The starting design is a 63-residue minibinder that lays two helices and a loop against the CST complex subunit TEN1 from Cunninghamellaceae.

Target sequence: MSSVPSGKPVLLQDLVANADLYDNTSIRVTGKLTLLENTAMVEYKHASLRLNTELVDVSAPTGAMIQCIGEVKYDVNVGQLVLTPRILKMVETMDMEIYEKAVKLLNQYQQST

Starting binder sequence: QISEAMQKIIKELVKEARKSKDSKEAEEAIFQVLKDFLSPDDEDDEEEIKELQKAAKKIMKNQ

All structures, and every verdict on how a mutation affects binding, are computed rather than measured.

On binder helix 1, Ile9 and Leu13 lie along the target helix bearing Ala102, Leu105, Leu106 and Tyr109. On helix 2, Val33 and Phe37 cover adjoining hydrophobic surface, while Asp36 hydrogen-bonds to target strand residues Arg28 and Gln67.

The first variant combines Ala5 to Ile, Glu12 to Pro and Asp42 to Gly, and predicted binding is unchanged. Ile5 still meets target Tyr109, Pro12 leaves target Leu105, and loop position 42 stays peripheral. The binder shifts, trading one salt bridge for another, so gains may offset losses. The starting design remains the running best.

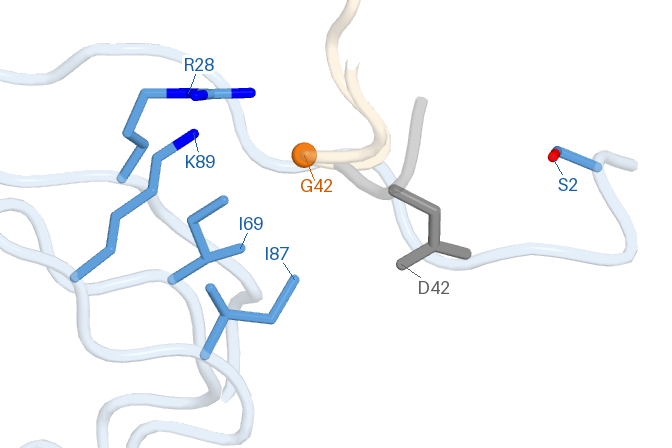
Asp42 to Gly near target Arg28, Ile69 and Ile87, with the old side chain gray, the new residue orange and target residues blue. These views use one predicted model apiece and draw its polar contacts as dashes; only those that persist from model to model count as bonds in the text.

Gln32 to Ile, in helix 2, is predicted to weaken binding greatly. The glutamine only grazes target Thr93 and Met94, and the variant cannot be placed reliably on the target, so contacts do not explain the loss.

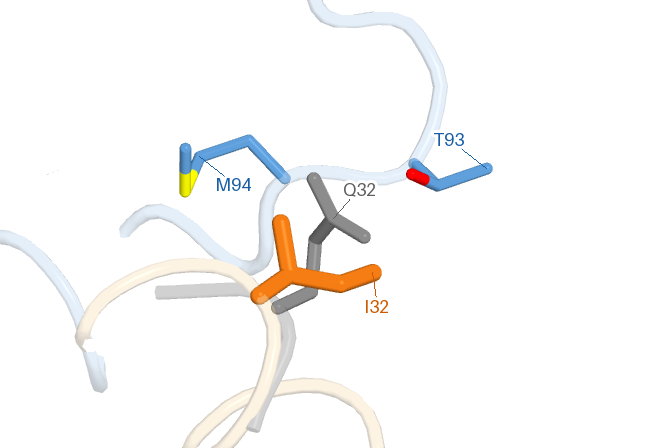
Gln32 to Ile, overlaid on the earlier pose, beside target Thr93 and Met94.

Glu16 to Val, in helix 1, leaves the modelled interaction about as strong. Valine removes a negative charge near target Glu97 and touches that residue and Lys101 instead of Ile98. Any benefit may be cancelled as binder Leu13 loses target Leu105.

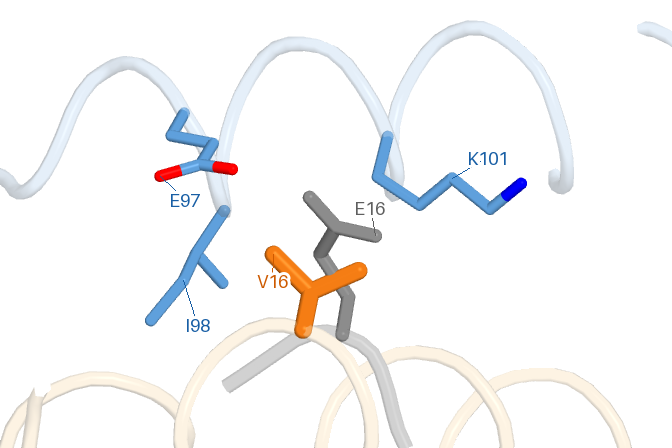
Glu16 to Val with target Glu97, Ile98 and Lys101.

With Ala29 to Ile, in helix 2, the design is predicted to bind worse. Isoleucine rests on target Asp95 and Ile98, which alanine scarcely reaches, but binder Val33 loses its contact with Ile98. The added bulk may disturb its neighbour's fit.

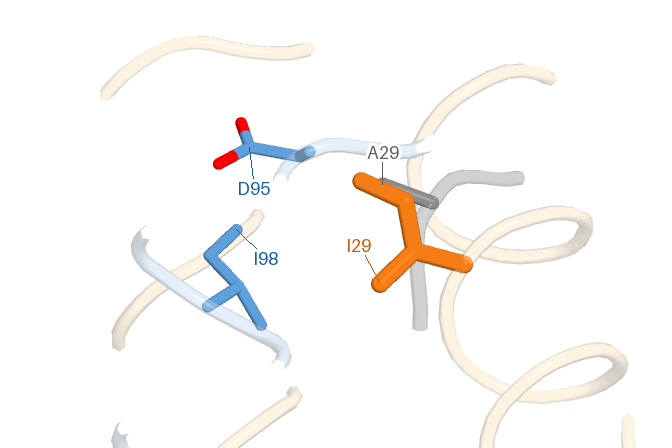
Ala29 to Ile with target Asp95 and Ile98.

Asp41 to Gly, in the loop after helix 2, makes little difference to predicted binding. Contact with target Ile87 fades once the side chain is gone, suggesting that it contributes little in this design.

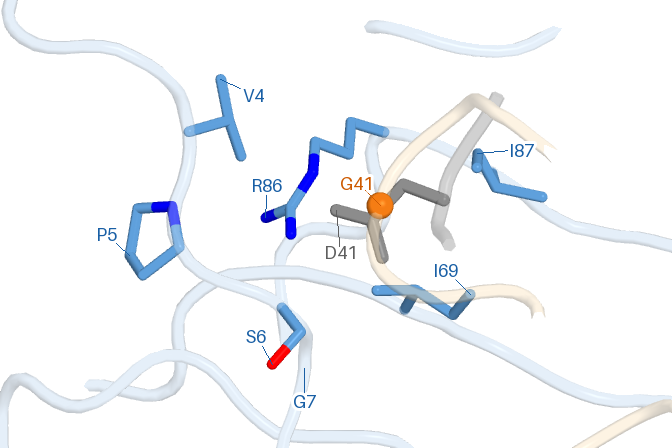
Asp41 to Gly near target Ile69, Arg86 and Ile87.

Gln32 to Glu brings neither a predicted gain nor a loss. The residue stays at the rim near target Met94, although binder Asp36 gains a salt bridge to target Arg28. Given the isoleucine result, position 32 may prefer a polar side chain.

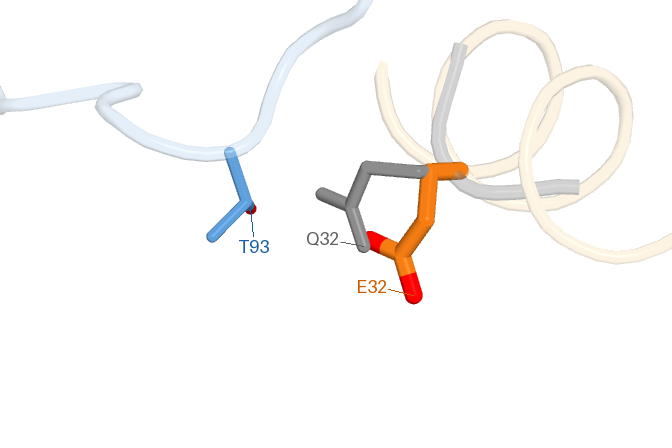
Gln32 to Glu beside target Thr93.

Asp36 to Asn, in helix 2, is predicted to strengthen binding. Asparagine keeps the contacts with target Arg28, Gln67 and Met94 and adds a backbone hydrogen bond with Gln67. Unlike a carboxylate, its amide can donate hydrogen bonds as well as accept them, which probably suits these strands. This variant becomes the running best.

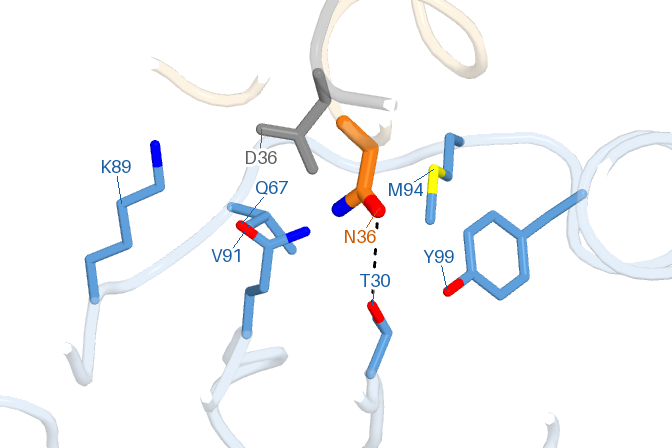
Asp36 to Asn among target Thr30, Gln67 and Met94.

Ile9 to His, in helix 1, produces a large predicted loss. Isoleucine touches target Leu105, Leu106 and Tyr109, whereas histidine retains only Leu105, and the binder shifts. A polar ring appears poorly matched to this hydrophobic patch.

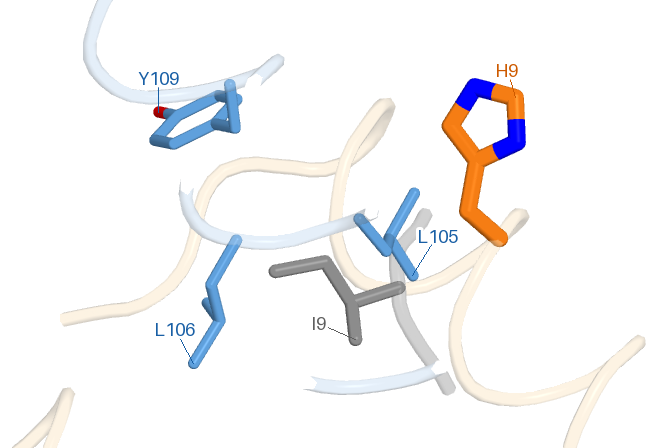
Ile9 to His with target Leu105, Leu106 and Tyr109.

With Val33 to Tyr, in helix 2, the modelled interaction gets much weaker. Tyrosine meets target Ala102 in place of Met94, Ile98 and Tyr99, and binder Asn36 loses a hydrogen bond to target Gln67. The ring is probably too large for valine's niche.

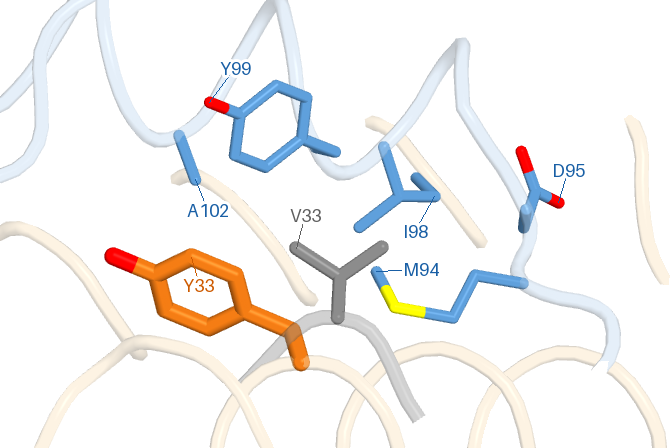
Val33 to Tyr among target Met94, Ile98, Tyr99 and Ala102.

Val33 to Pro, Lys35 to Asp and Ser39 to Leu together reduce predicted binding. Pro33 keeps only target Tyr99, and Asp35 forfeits the salt bridge to target Glu92. Leu39 gains a backbone hydrogen bond to target Arg28, but binder Asn36 loses its bonds to target Gln67. Helix strain from proline and the charge reversal are both plausible causes, and neither is isolated.

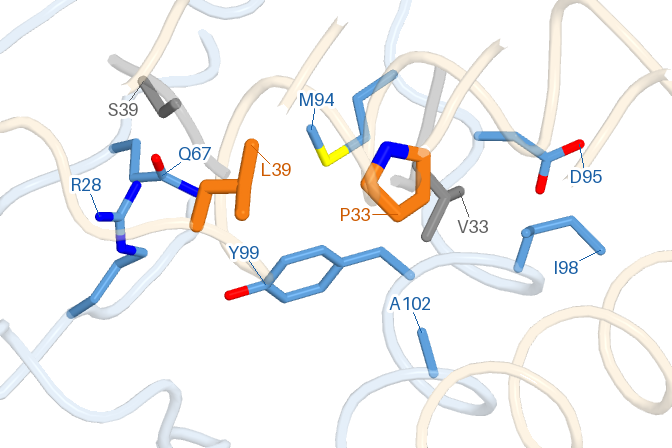
Val33 to Pro and Ser39 to Leu near target Arg28, Gln67 and Tyr99.

Asp42 to Gly, this time alone, leaves predicted binding where it was. Neither loop residue holds a steady contact with the target, and renewed contact between binder Ala5 and target Tyr109 brings no evident benefit.

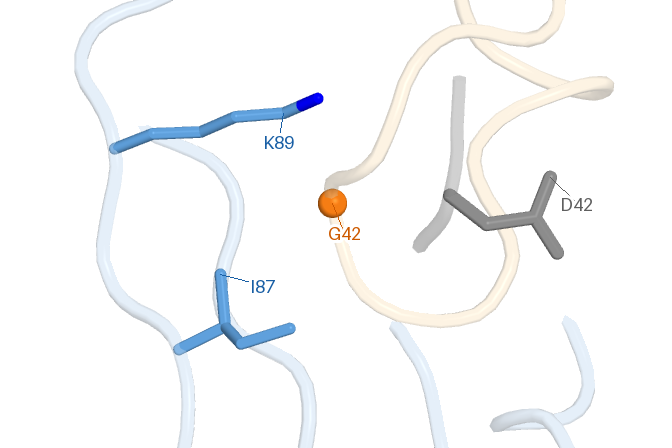
Asp42 to Gly near target Ile87 and Lys89, with the old binder overlaid on the new pose.

A variant carrying Lys8 to Arg, Phe37 to Leu and Asp42 to Gly is predicted to bind better. Arg8 lies against target Tyr109 as lysine does. Leu37 preserves phenylalanine's contacts with target Arg28, Tyr99, Ala102, Val103 and Leu106 and also reaches Pro9, perhaps because a branched chain fits more easily than a flat ring. Gly42 is neutral alone, which points to the other mutations without separating them. All three are carried forward.

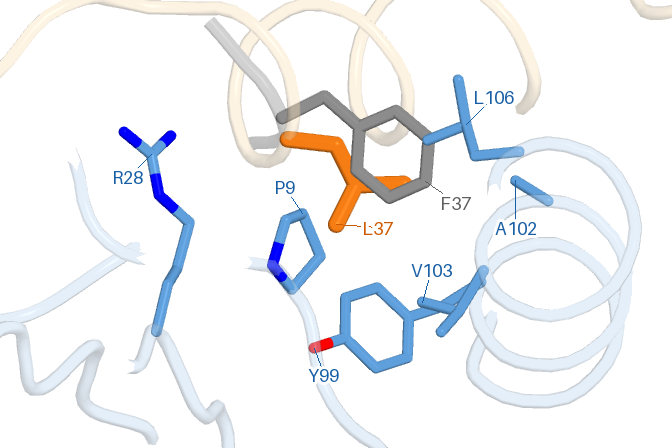
Phe37 to Leu among target Pro9, Arg28, Tyr99 and Leu106.

Ile9 to Val improves predicted binding. Valine keeps target Leu105, Leu106 and Tyr109 and adds Ala102. Binder Met6 now reaches target Leu106, and binder Lys35 pairs with target Glu92, although some other contacts lapse. A smaller side chain that is still hydrophobic may let helix 1 settle more closely. Val9 joins the running best.

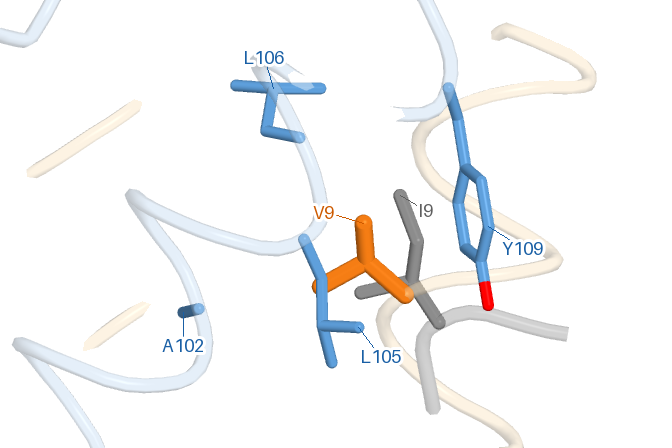
Ile9 to Val with target Ala102, Leu105, Leu106 and Tyr109.

Lys21 to Tyr, in the loop after helix 1, is predicted to weaken binding. A salt bridge to target Asp95 gives way to a hydrogen bond and contact with target Ile98, while binder Val9, Leu13 and Glu16 each lose a contact. The positive charge seems more useful here than a ring.

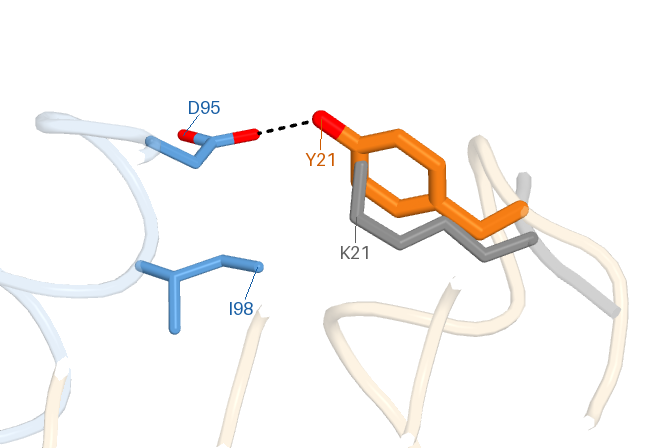
Lys21 to Tyr with target Asp95 and Ile98.

After Asp41 to Glu, the modelled interaction holds steady. In the running best, Asp41 forms a salt bridge with target Arg86 and touches Ile87. Glutamate preserves both and extends to target Ser6 and Ile69 without evident advantage, so aspartate stays.

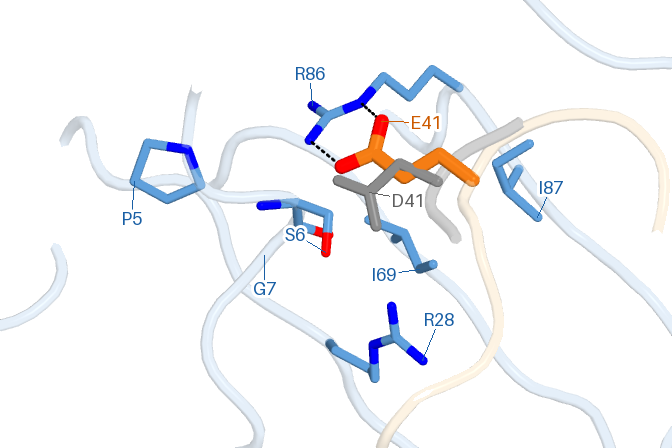
Asp41 to Glu near target Ser6, Ile69, Arg86 and Ile87.

Asp41 to Thr gives a predicted loss. Threonine drops the salt bridge to target Arg86 and only brushes Ile87, and binder Lys35 parts from target Glu92. The charge may matter once the Arg86 bridge has formed, which would explain why glycine is tolerated in the starting design, where that bridge is absent.

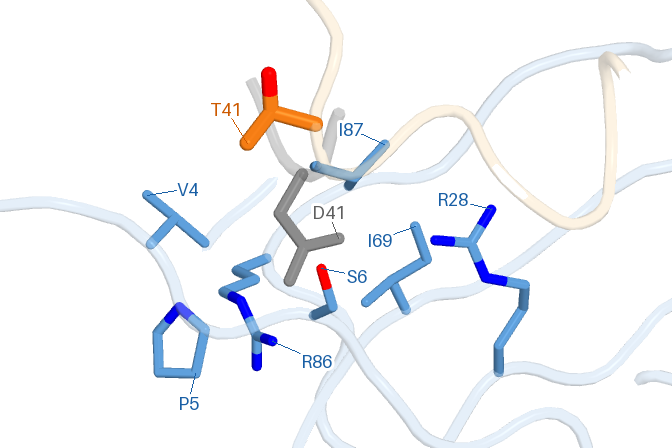
Asp41 to Thr near target Val4, Arg86 and Ile87.

The best design overall carries Lys8 to Arg, Ile9 to Val, Asp36 to Asn, Phe37 to Leu and Asp42 to Gly. It is predicted to bind far better than the start, and its interface is modelled with confidence.

Final binder sequence: QISEAMQRVIKELVKEARKSKDSKEAEEAIFQVLKNLLSPDGEDDEEEIKELQKAAKKIMKNQ

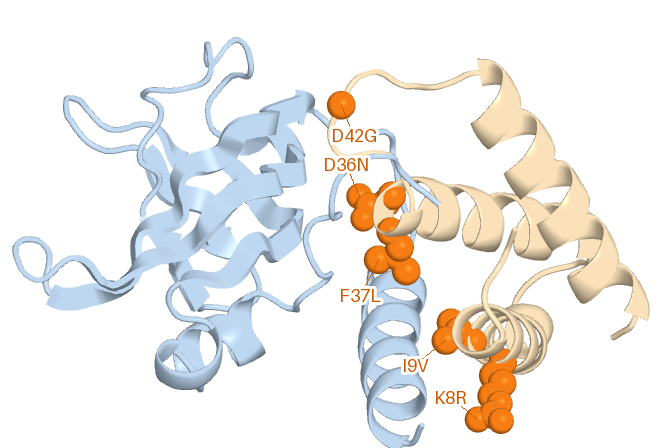
The final complex, with the target pale blue, the binder pale orange and side chains that differ from the start as orange spheres.

Against this target, the predictions favor modestly sized aliphatic side chains on the hydrophobic surface from Met94 to Tyr109: binder Val9, Leu13 and Val33, with Leu37 supported only as part of a combination. Beside this core they favor an amide at binder position 36, hydrogen-bonded to target Arg28, Thr30 and Gln67. At the edges they favor complementary charges, with Lys21 facing target Asp95, Asp or Glu at position 41 facing target Arg86 and, less certainly, Lys35 facing target Glu92. They disfavor histidine at binder position 9, tyrosine at 21 or 33, isoleucine at 29 or 32, and threonine at 41.